# Side-chain changes in a nanobody modelled against a DUF1667 protein

An aspartate, set in a loop rich in valine, isoleucine and proline, marked the site on the target, a bacterial DUF1667 domain-containing protein.

Target sequence: MEDGNVIIKGEVCKRGKEYLKQEFLEPKRILTSTVVVEQSRSKRLPVRTRTGIPKREIFRAMDELSKVKVQPPIKIGDVIIPNFLGTGVDLLASDDIRD

Starting nanobody: DVQLVESGGGLVQAGGSLRVSCAASGRSISSYTMGWFRQAPGKEREFVAAISSSDGRTYYADSVKGRFTISRDSAKNTVYLQMNSLKPEDTAVYYCAAGGGYYTGGRLSEEQVGYWGQGTQVTVSS

Folding the sequences together gives this model.
Amino acid sequence: MEDGNVIIKGEVCKRGKEYLKQEFLEPKRILTSTVVVEQSRSKRLPVRTRTGIPKREIFRAMDELSKVKVQPPIKIGDVIIPNFLGTGVDLLASDDIRD
Amino acid sequence: DVQLVESGGGLVQAGGSLRVSCAASGRSISSYTMGWFRQAPGKEREFVAAISSSDGRTYYADSVKGRFTISRDSAKNTVYLQMNSLKPEDTAVYYCAAGGGYYTGGRLSEEQVGYWGQGTQVTVSS
Repeated sequence: MEDGNVIIKGEVCKRGKEYLKQEFLEPKRILTSTVVVEQSRSKRLPVRTRTGIPKREIFRAMDELSKVKVQPPIKIGDVIIPNFLGTGVDLLASDDIRD
Repeated sequence: DVQLVESGGGLVQAGGSLRVSCAASGRSISSYTMGWFRQAPGKEREFVAAISSSDGRTYYADSVKGRFTISRDSAKNTVYLQMNSLKPEDTAVYYCAAGGGYYTGGRLSEEQVGYWGQGTQVTVSS
């Protein structure tokens, strides 16, 4: 417990250790996918996250991307969706589509 | 992470001009669709202007076309809104926005914005 002894020494240390372990081992992955392109010969635009996003977000990310549509012109590196899913990570165009 | 800080707001008489600026830090704005929104007291925030990342095309709300000009200076990582022929109806807090290229009819919607500035007050007296 006790407020000062058991909780601080045992529970805080254990929770702090587990928290740091989870933060260190939390898998992050660059998401690559495609979104629909309208009014273009190209039908799909490849997209990727700028950096890794938590692996746990991947299903939600893919679901949201199925609803996204873009139109040319698009330049490689353009931000398609800033702060994607509130992660602080932008979703970027991975290719040019001029037409 | 992008931080946006507006400046240049103030009091101006109707018919006058004013330029507001939005300095960005943390990341280059060159790949974002940048824009301006405004909010008058008791009203919803509304789109004013945007400049596309892909080709630099500009878009304006009907209420400001011909009077306002959005521009950017990539070397200074700054976006500007030049406001001419100001009217009392232009009185509002003006917000800088960094958004995405997801298309919703040629203008930037609030849904597309990922980063907002704090706003700068523009007051137009008659």

Every structure and binding outcome came from prediction rather than measurement. Numbering is sequential along each chain, with no antibody scheme. Changed residues belong to the binder, and their contact partners to the target.

## 1. Y102W/E111R

In the binder's CDR3, Tyr102 rested on target Val68, and Glu111 had no steady partner. What Y102W/E111R did to predicted binding was strengthen it, and this design became the reference, the basis for further changes.

In a shifted pose, Trp102 lay against Gln71, their backbones hydrogen-bonded, and Arg111 formed a salt bridge with Glu64 despite lying against Lys67. Binder Gln112 also gained contacts. Either change could have been responsible.

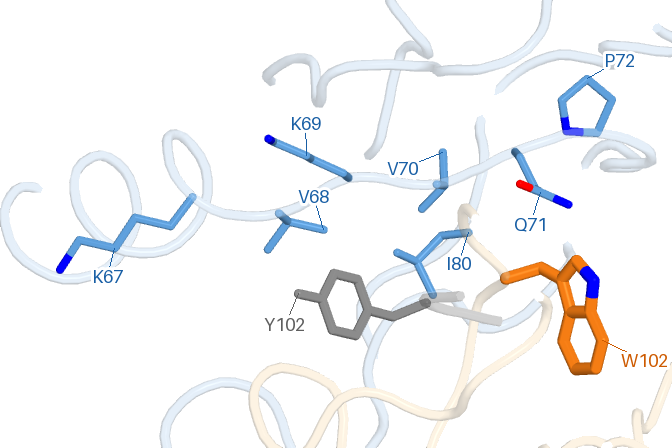
Y102W near target Val68 and Gln71, with the old side chain gray, the new one orange and target residues blue. These views use one predicted model apiece and draw its polar contacts as dashes; the description keeps to bonds found in a majority of the models.

## 2. S54R/W102Q

Ser54 in CDR2 lacked a steady contact, while Trp102 engaged Gln71. The S54R/W102Q variant showed better predicted binding and became the reference.

Arg54 formed a salt bridge with Asp78, hydrogen-bonded to the Pro73 backbone and lay along Lys75. Gln102 only grazed the target, suggesting that the new charge pair helped, though it was not tested alone.

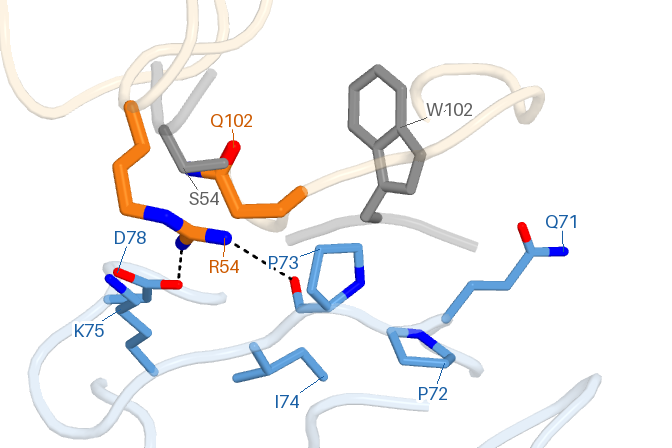
S54R/W102Q near target Gln71, Pro73, Lys75 and Asp78.

## 3. Y103I/L108M

In CDR3, Tyr103 brushed Lys69 and Gln71, and Leu108 had no steady partner. The binder bearing Y103I/L108M was predicted to underperform the reference by far and was discarded.

Neither new residue held a contact. Binder Arg54 lost its packing with Lys75, and Gln112 with Val68, so the harm may have been indirect.

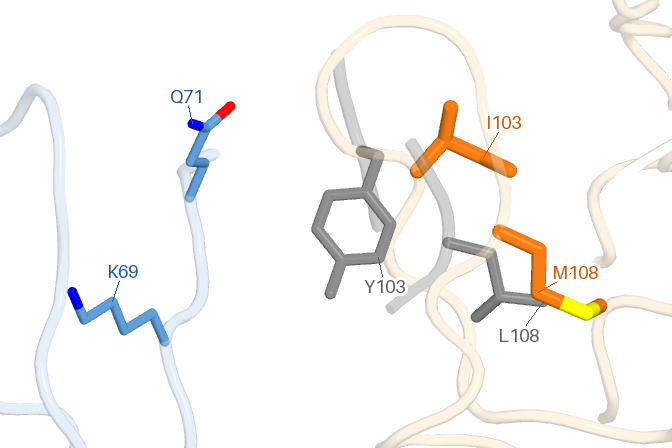
Y103I/L108M with target Lys69 and Gln71.

## 4. Q112I/V113A

Gln112 in CDR3 touched Val68 and Ile81 and hydrogen-bonded to the Ile80 backbone; Val113 made no lasting contact. With Q112I/V113A, predicted binding moved sharply downward, and the reference stood.

Ile112 kept only Ile81, and Ala113 gained nothing. Isoleucine cannot form a side-chain hydrogen bond, but the cost could equally have come from trimming Val113.

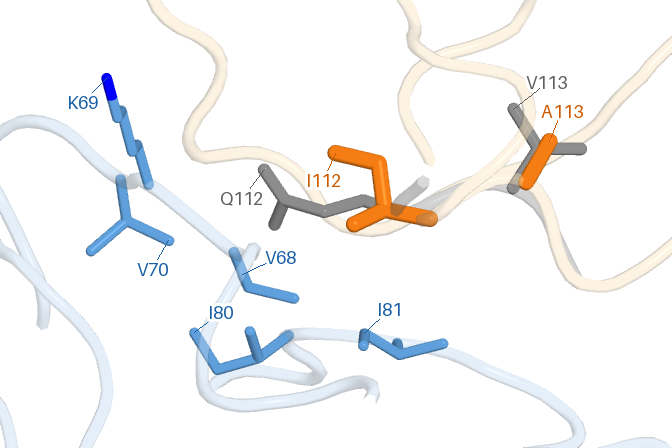
Q112I/V113A near target Val68, Ile80 and Ile81.

## 5. R27K/Y103I/Q112I

Arg27 in CDR1 grazed Gly88, Tyr103 brushed Lys69 and Gln71, and Gln112 engaged Val68, Ile80 and Ile81. The effect of R27K/Y103I/Q112I was to strengthen predicted binding, giving a new reference.

Lys27 had no steady partner, Ile103 skimmed Gln71 and Ile112 rested on Ile81. Binder Gln102 and Thr104 settled onto Val70, with Gln102 hydrogen-bonding to the Gln71 backbone, while Tyr32 left Val79 and Asp90. Both isoleucines had appeared in losing designs, so the accompanying changes apparently mattered; the contacts did not explain how.

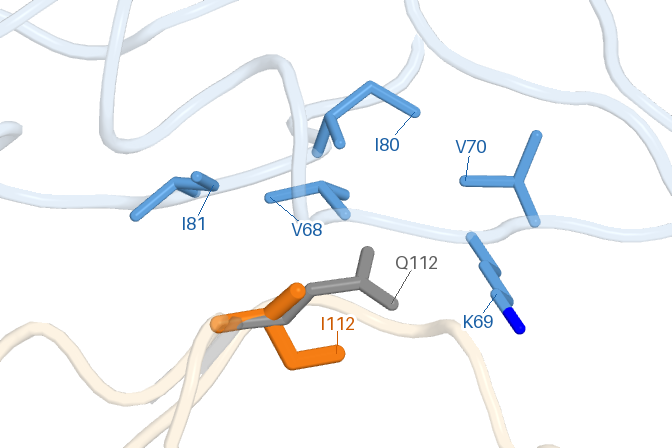
Q112I near target Val68, Ile80 and Ile81.

## 6. G114Y/Y115K

At the end of CDR3, the Gly114 backbone hydrogen-bonded to Asn83, and Tyr115 lay against that residue. The G114Y/Y115K variant showed far poorer predicted binding and was dropped.

The complex could not be modelled reliably. Bulk in place of glycine, or loss of the ring at 115, may have disrupted the fit.

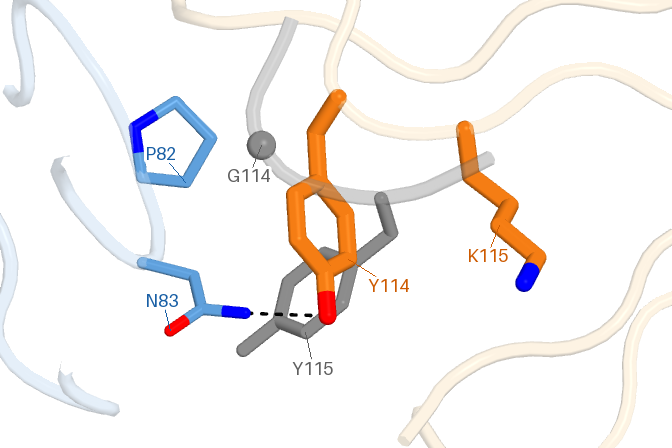
G114Y/Y115K with target Pro82 and Asn83.

## 7. R54V/R111D

Arg54 bonded to Asp78 and the Pro73 backbone, and Arg111 lay against Lys67. The binder bearing R54V/R111D fell far short of the reference in the prediction.

Val54 lost both bonds, and Asp111 only brushed Lys67, Val68 and Ile81. Removing a like charge beside Lys67 apparently did not offset the lost contacts.

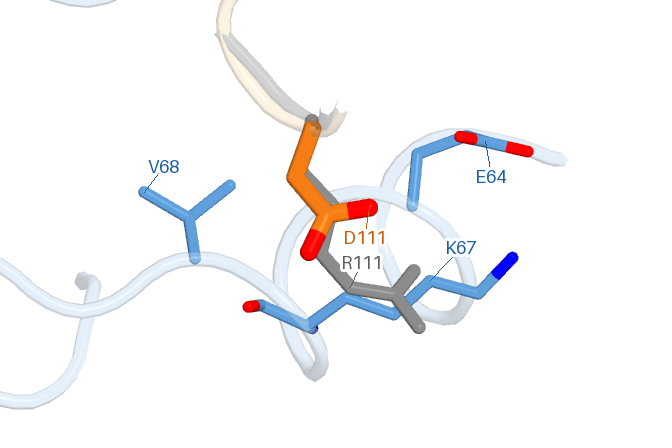
R111D near target Glu64, Lys67 and Val68.

## 8. R54Y/Q102R/R111H

R54Y/Q102R/R111H replaced the arginines at Asp78 and Lys67, along with Gln102, which engaged Val70 and Gln71. The predicted direction of binding was steeply downward, and the reference was kept.

Tyr54 touched Asp78 without a salt bridge, Arg102 moved to Pro73, and His111 stayed on Lys67. The missing charge pair was one plausible cause.

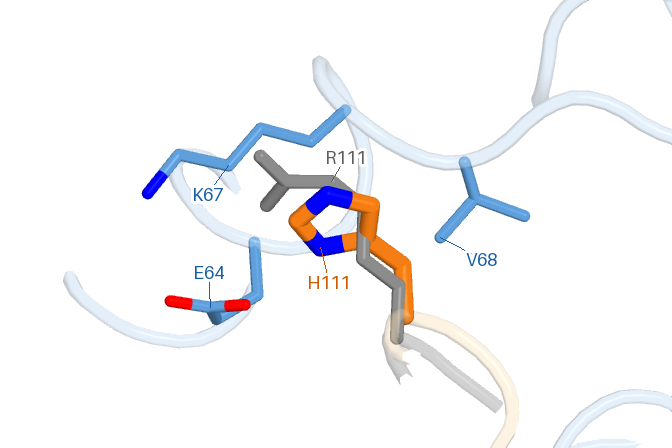
R111H near target Glu64, Lys67 and Val68.

## 9. V113Y/Y115K

Val113 skimmed Ile81, and Tyr115 rested on Asn83. What V113Y/Y115K did to predicted binding was weaken it greatly, so neither change was retained.

Both new residues lacked steady partners, and the pose shifted, separating binder Tyr32 from Pro82. The Tyr115 ring may have been steadying this edge of the interface.

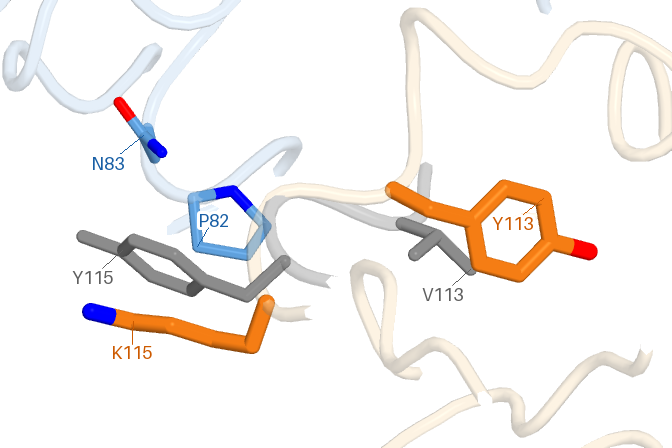
V113Y/Y115K with target Pro82 and Asn83.

## 10. R54H/G100M/Q102L

Arg54 held Asp78 and Pro73, Gly100 in CDR3 grazed Val79, Ile80 and Pro82, and Gln102 engaged Val70 and Gln71. The R54H/G100M/Q102L variant showed much poorer predicted binding and was set aside.

No dependable pose emerged. Methionine may not have fitted the glycine's space, and leucine could not supply glutamine's hydrogen bond.

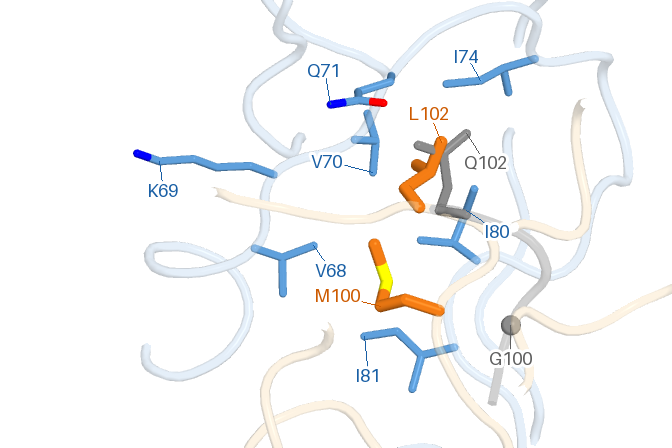
G100M/Q102L with target Val70, Gln71 and Ile80.

## 11. R107E/R111E

In CDR3, Arg107 had no steady partner, and Arg111 lay against Lys67. The binder bearing R107E/R111E was predicted to underperform the reference by a wide margin.

The pose shifted, and Glu111 formed a salt bridge with Arg60 but pressed against Glu64. Repulsion between the acids, or the departure of binder Thr104 from Val70, may have outweighed that bridge.

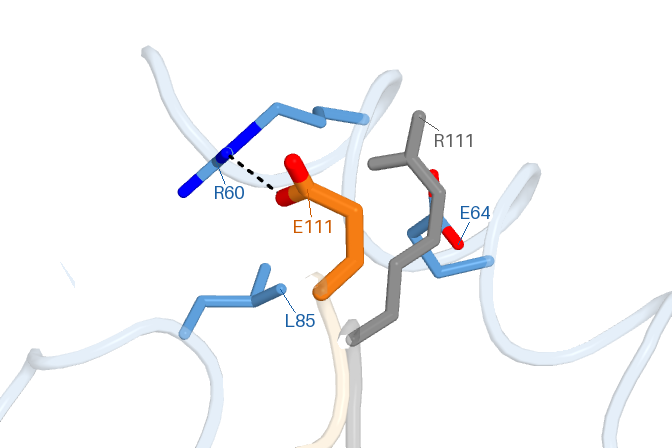
R111E near target Arg60, Glu64 and Leu85, with the old binder laid onto the new pose.

## 12. T104Y/Y115R

Thr104 in CDR3 sat on Val70 and Gln71, and Tyr115 on Asn83. With T104Y/Y115R, predicted binding moved downward, and the reference stood.

Tyr104 kept Gln71 and reached Glu38 and Lys69 but left Val70, while Arg115 only brushed Asn83. The longer reach seemingly did not replace the original close fit.

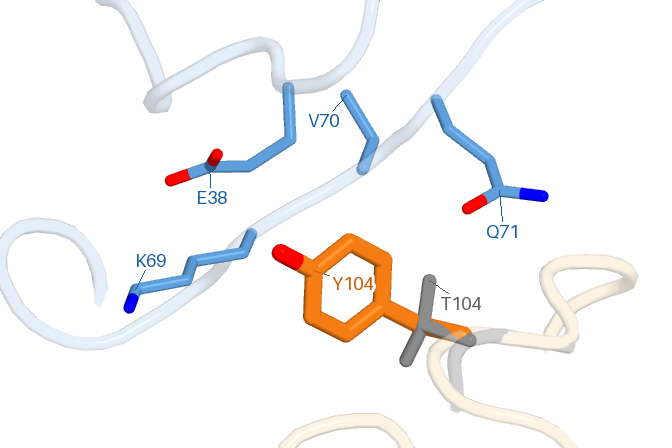
T104Y near target Glu38, Lys69, Val70 and Gln71.

## 13. Q102H/R111E

Gln102 touched Val70 and hydrogen-bonded to the Gln71 backbone; Arg111 touched Lys67. The effect of Q102H/R111E was to weaken predicted binding, and the pair was dropped.

In a shifted pose, His102 added contacts with Ile74, Asp78 and Ile80, but Glu111 again met Glu64. That repulsion may have masked any benefit from histidine.

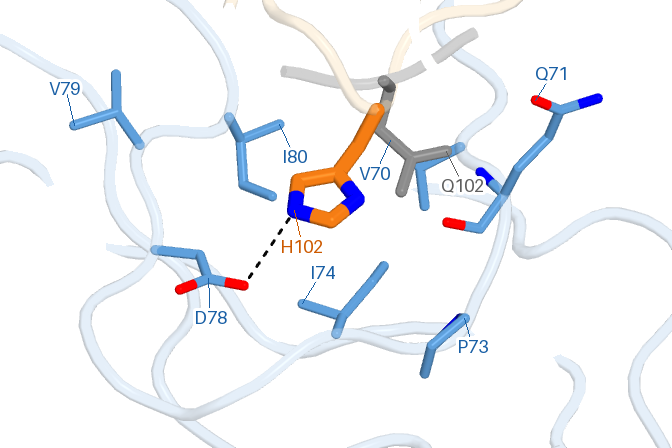
Q102H among target Val70, Gln71, Ile74, Asp78 and Ile80.

## 14. G99W/G101A

In CDR3, Gly99 lightly touched Pro82, and Gly101 grazed Val79. The G99W/G101A variant showed far poorer predicted binding and was discarded.

Trp99 still only skimmed Pro82, and Ala101 held no contact. The binder shifted, taking Gln102 off Val70 and Arg111 off Lys67. The glycines may have permitted a loop shape that larger residues disfavored.

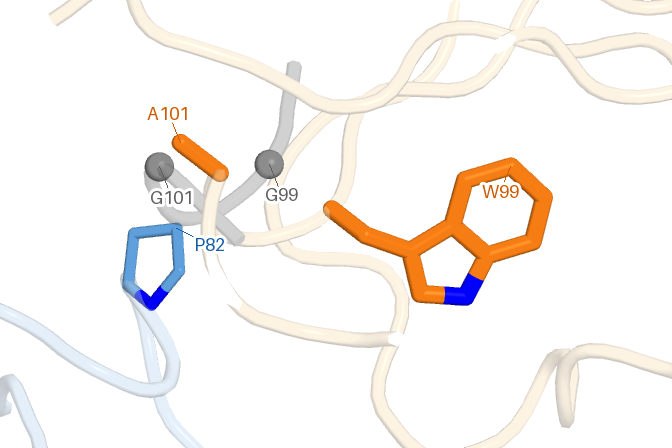
G99W/G101A with target Pro82.

## 15. Y32M/R111G

Tyr32 in CDR1 rested on Pro82, and Arg111 on Lys67. The binder bearing Y32M/R111G trailed far behind the reference in predicted binding.

Met32 had no steady partner, and in an altered pose Gly111 formed a backbone hydrogen bond with Leu85. Binder Gln102 and Thr104 both left Val70, suggesting that one or both original side chains had helped position CDR3.

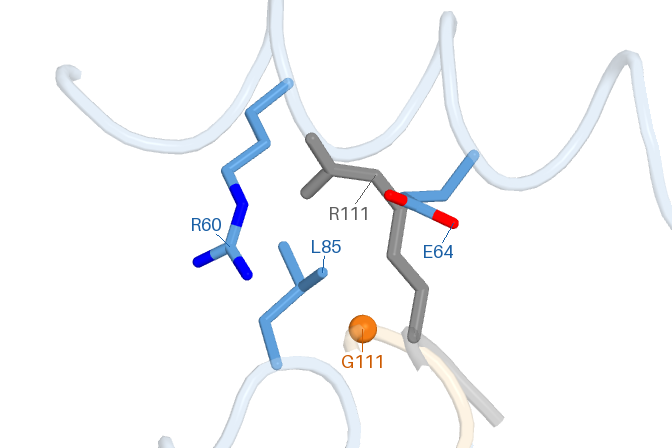
R111G near target Arg60, Glu64 and Leu85, with the old binder laid onto the new pose.

## 16. Y32R/G100L/Q102R

Tyr32 lay on Pro82, Gly100 skimmed Val79, Ile80 and Pro82, and Gln102 engaged Val70 and Gln71. Y32R/G100L/Q102R sent predicted binding sharply downward, leaving the reference in place.

The binder could not be placed with confidence. Crowding at position 100, or new charges against nonpolar residues, could have been responsible.

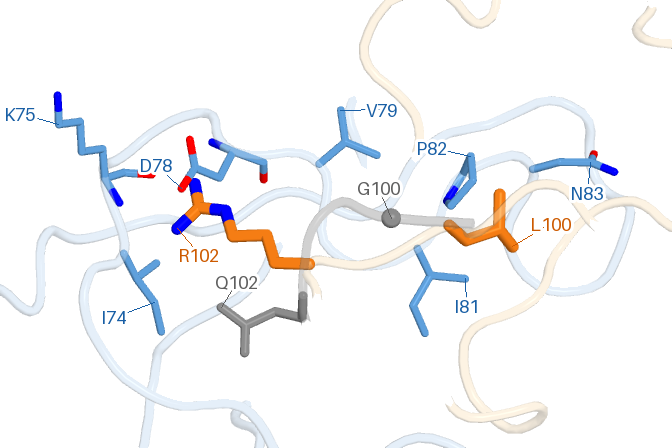
G100L/Q102R near target Asp78, Val79 and Pro82, with the variant laid onto the earlier design's pose.

## 17. Y32L/T104V

Tyr32 touched Pro82, and Thr104 touched Val70 and Gln71. What Y32L/T104V did to predicted binding was leave it about as it was, and the reference was kept.

Leu32 and Val104 preserved those contacts. Valine resembles threonine in shape, and packing apparently mattered more than the hydroxyl group at either position.

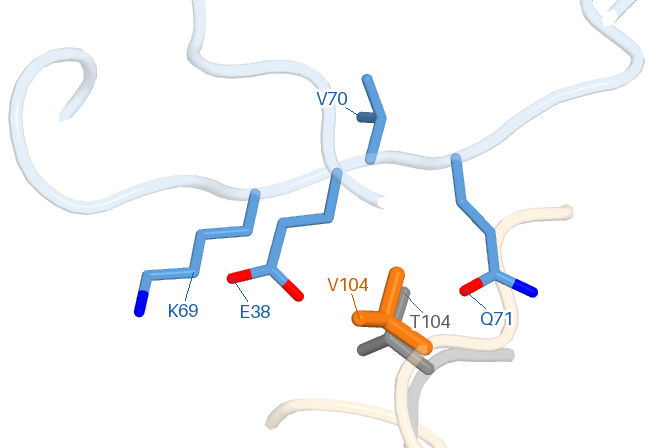
T104V near target Val70 and Gln71.

## 18. T104F/I112N

Thr104 sat on Val70 and Gln71, and Ile112 on Ile81. The T104F/I112N variant showed much poorer predicted binding and was not adopted.

Phe104 exchanged Val70 for Lys69, as tyrosine had, and Asn112 only brushed Ile80, Ile81 and Pro82. Loss of nonpolar packing at either position was a likely cause.

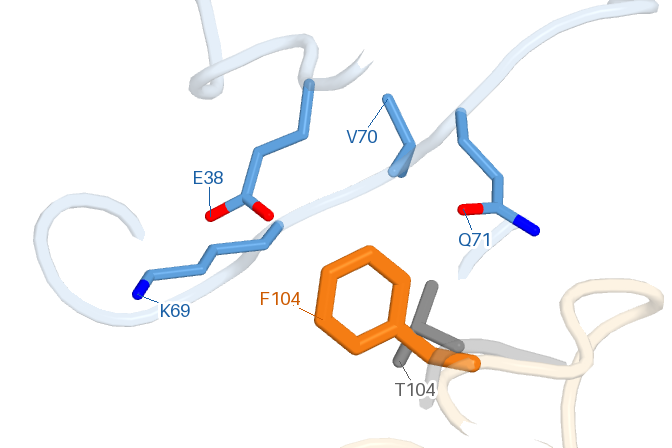
T104F near target Lys69, Val70 and Gln71.

## The resulting design and the target's preferences

Design 5 was the best overall, with a confidently modelled interface and far better predicted binding than the start. It carried R27K/S54R/Y102Q/Y103I/E111R/Q112I.

Final sequence: DVQLVESGGGLVQAGGSLRVSCAASGKSISSYTMGWFRQAPGKEREFVAAISSRDGRTYYADSVKGRFTISRDSAKNTVYLQMNSLKPEDTAVYYCAAGGGQITGGRLSERIVGYWGQGTQVTVSS

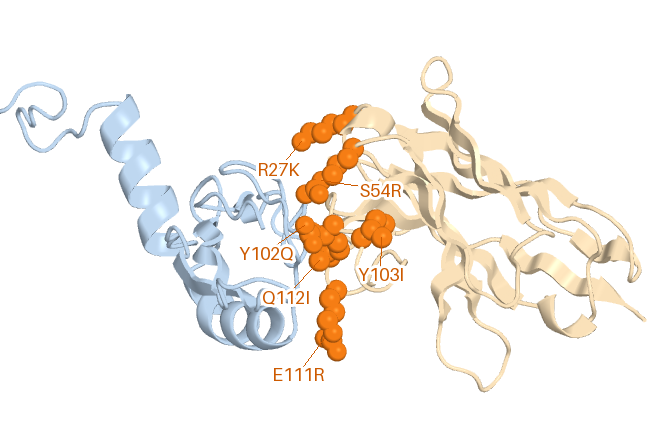
The final complex, with the target pale blue, the binder pale orange and side chains that differ from the start as orange spheres.

No change was made alone, so preferences at single positions remain inferences. The predictions favored arginine at binder position 54, reaching target Asp78 and the Pro73 backbone. Around target Val70 and Gln71, they favored a hydrogen-bonding glutamine at 102 and a small branched residue, threonine or valine, at 104. Along target Ile81 to Asn83, they favored isoleucine at 112 (alongside Lys27 and Ile103), tyrosine or leucine at 32, glycine at 114 and tyrosine at 115. Arginine was preferred at 111 despite the neighboring target Lys67.

The predictions disfavored designs with an acid at 111, an aromatic ring at 104, a positive charge at 115, or larger residues in place of the CDR3 glycines at 99 to 101 and 114.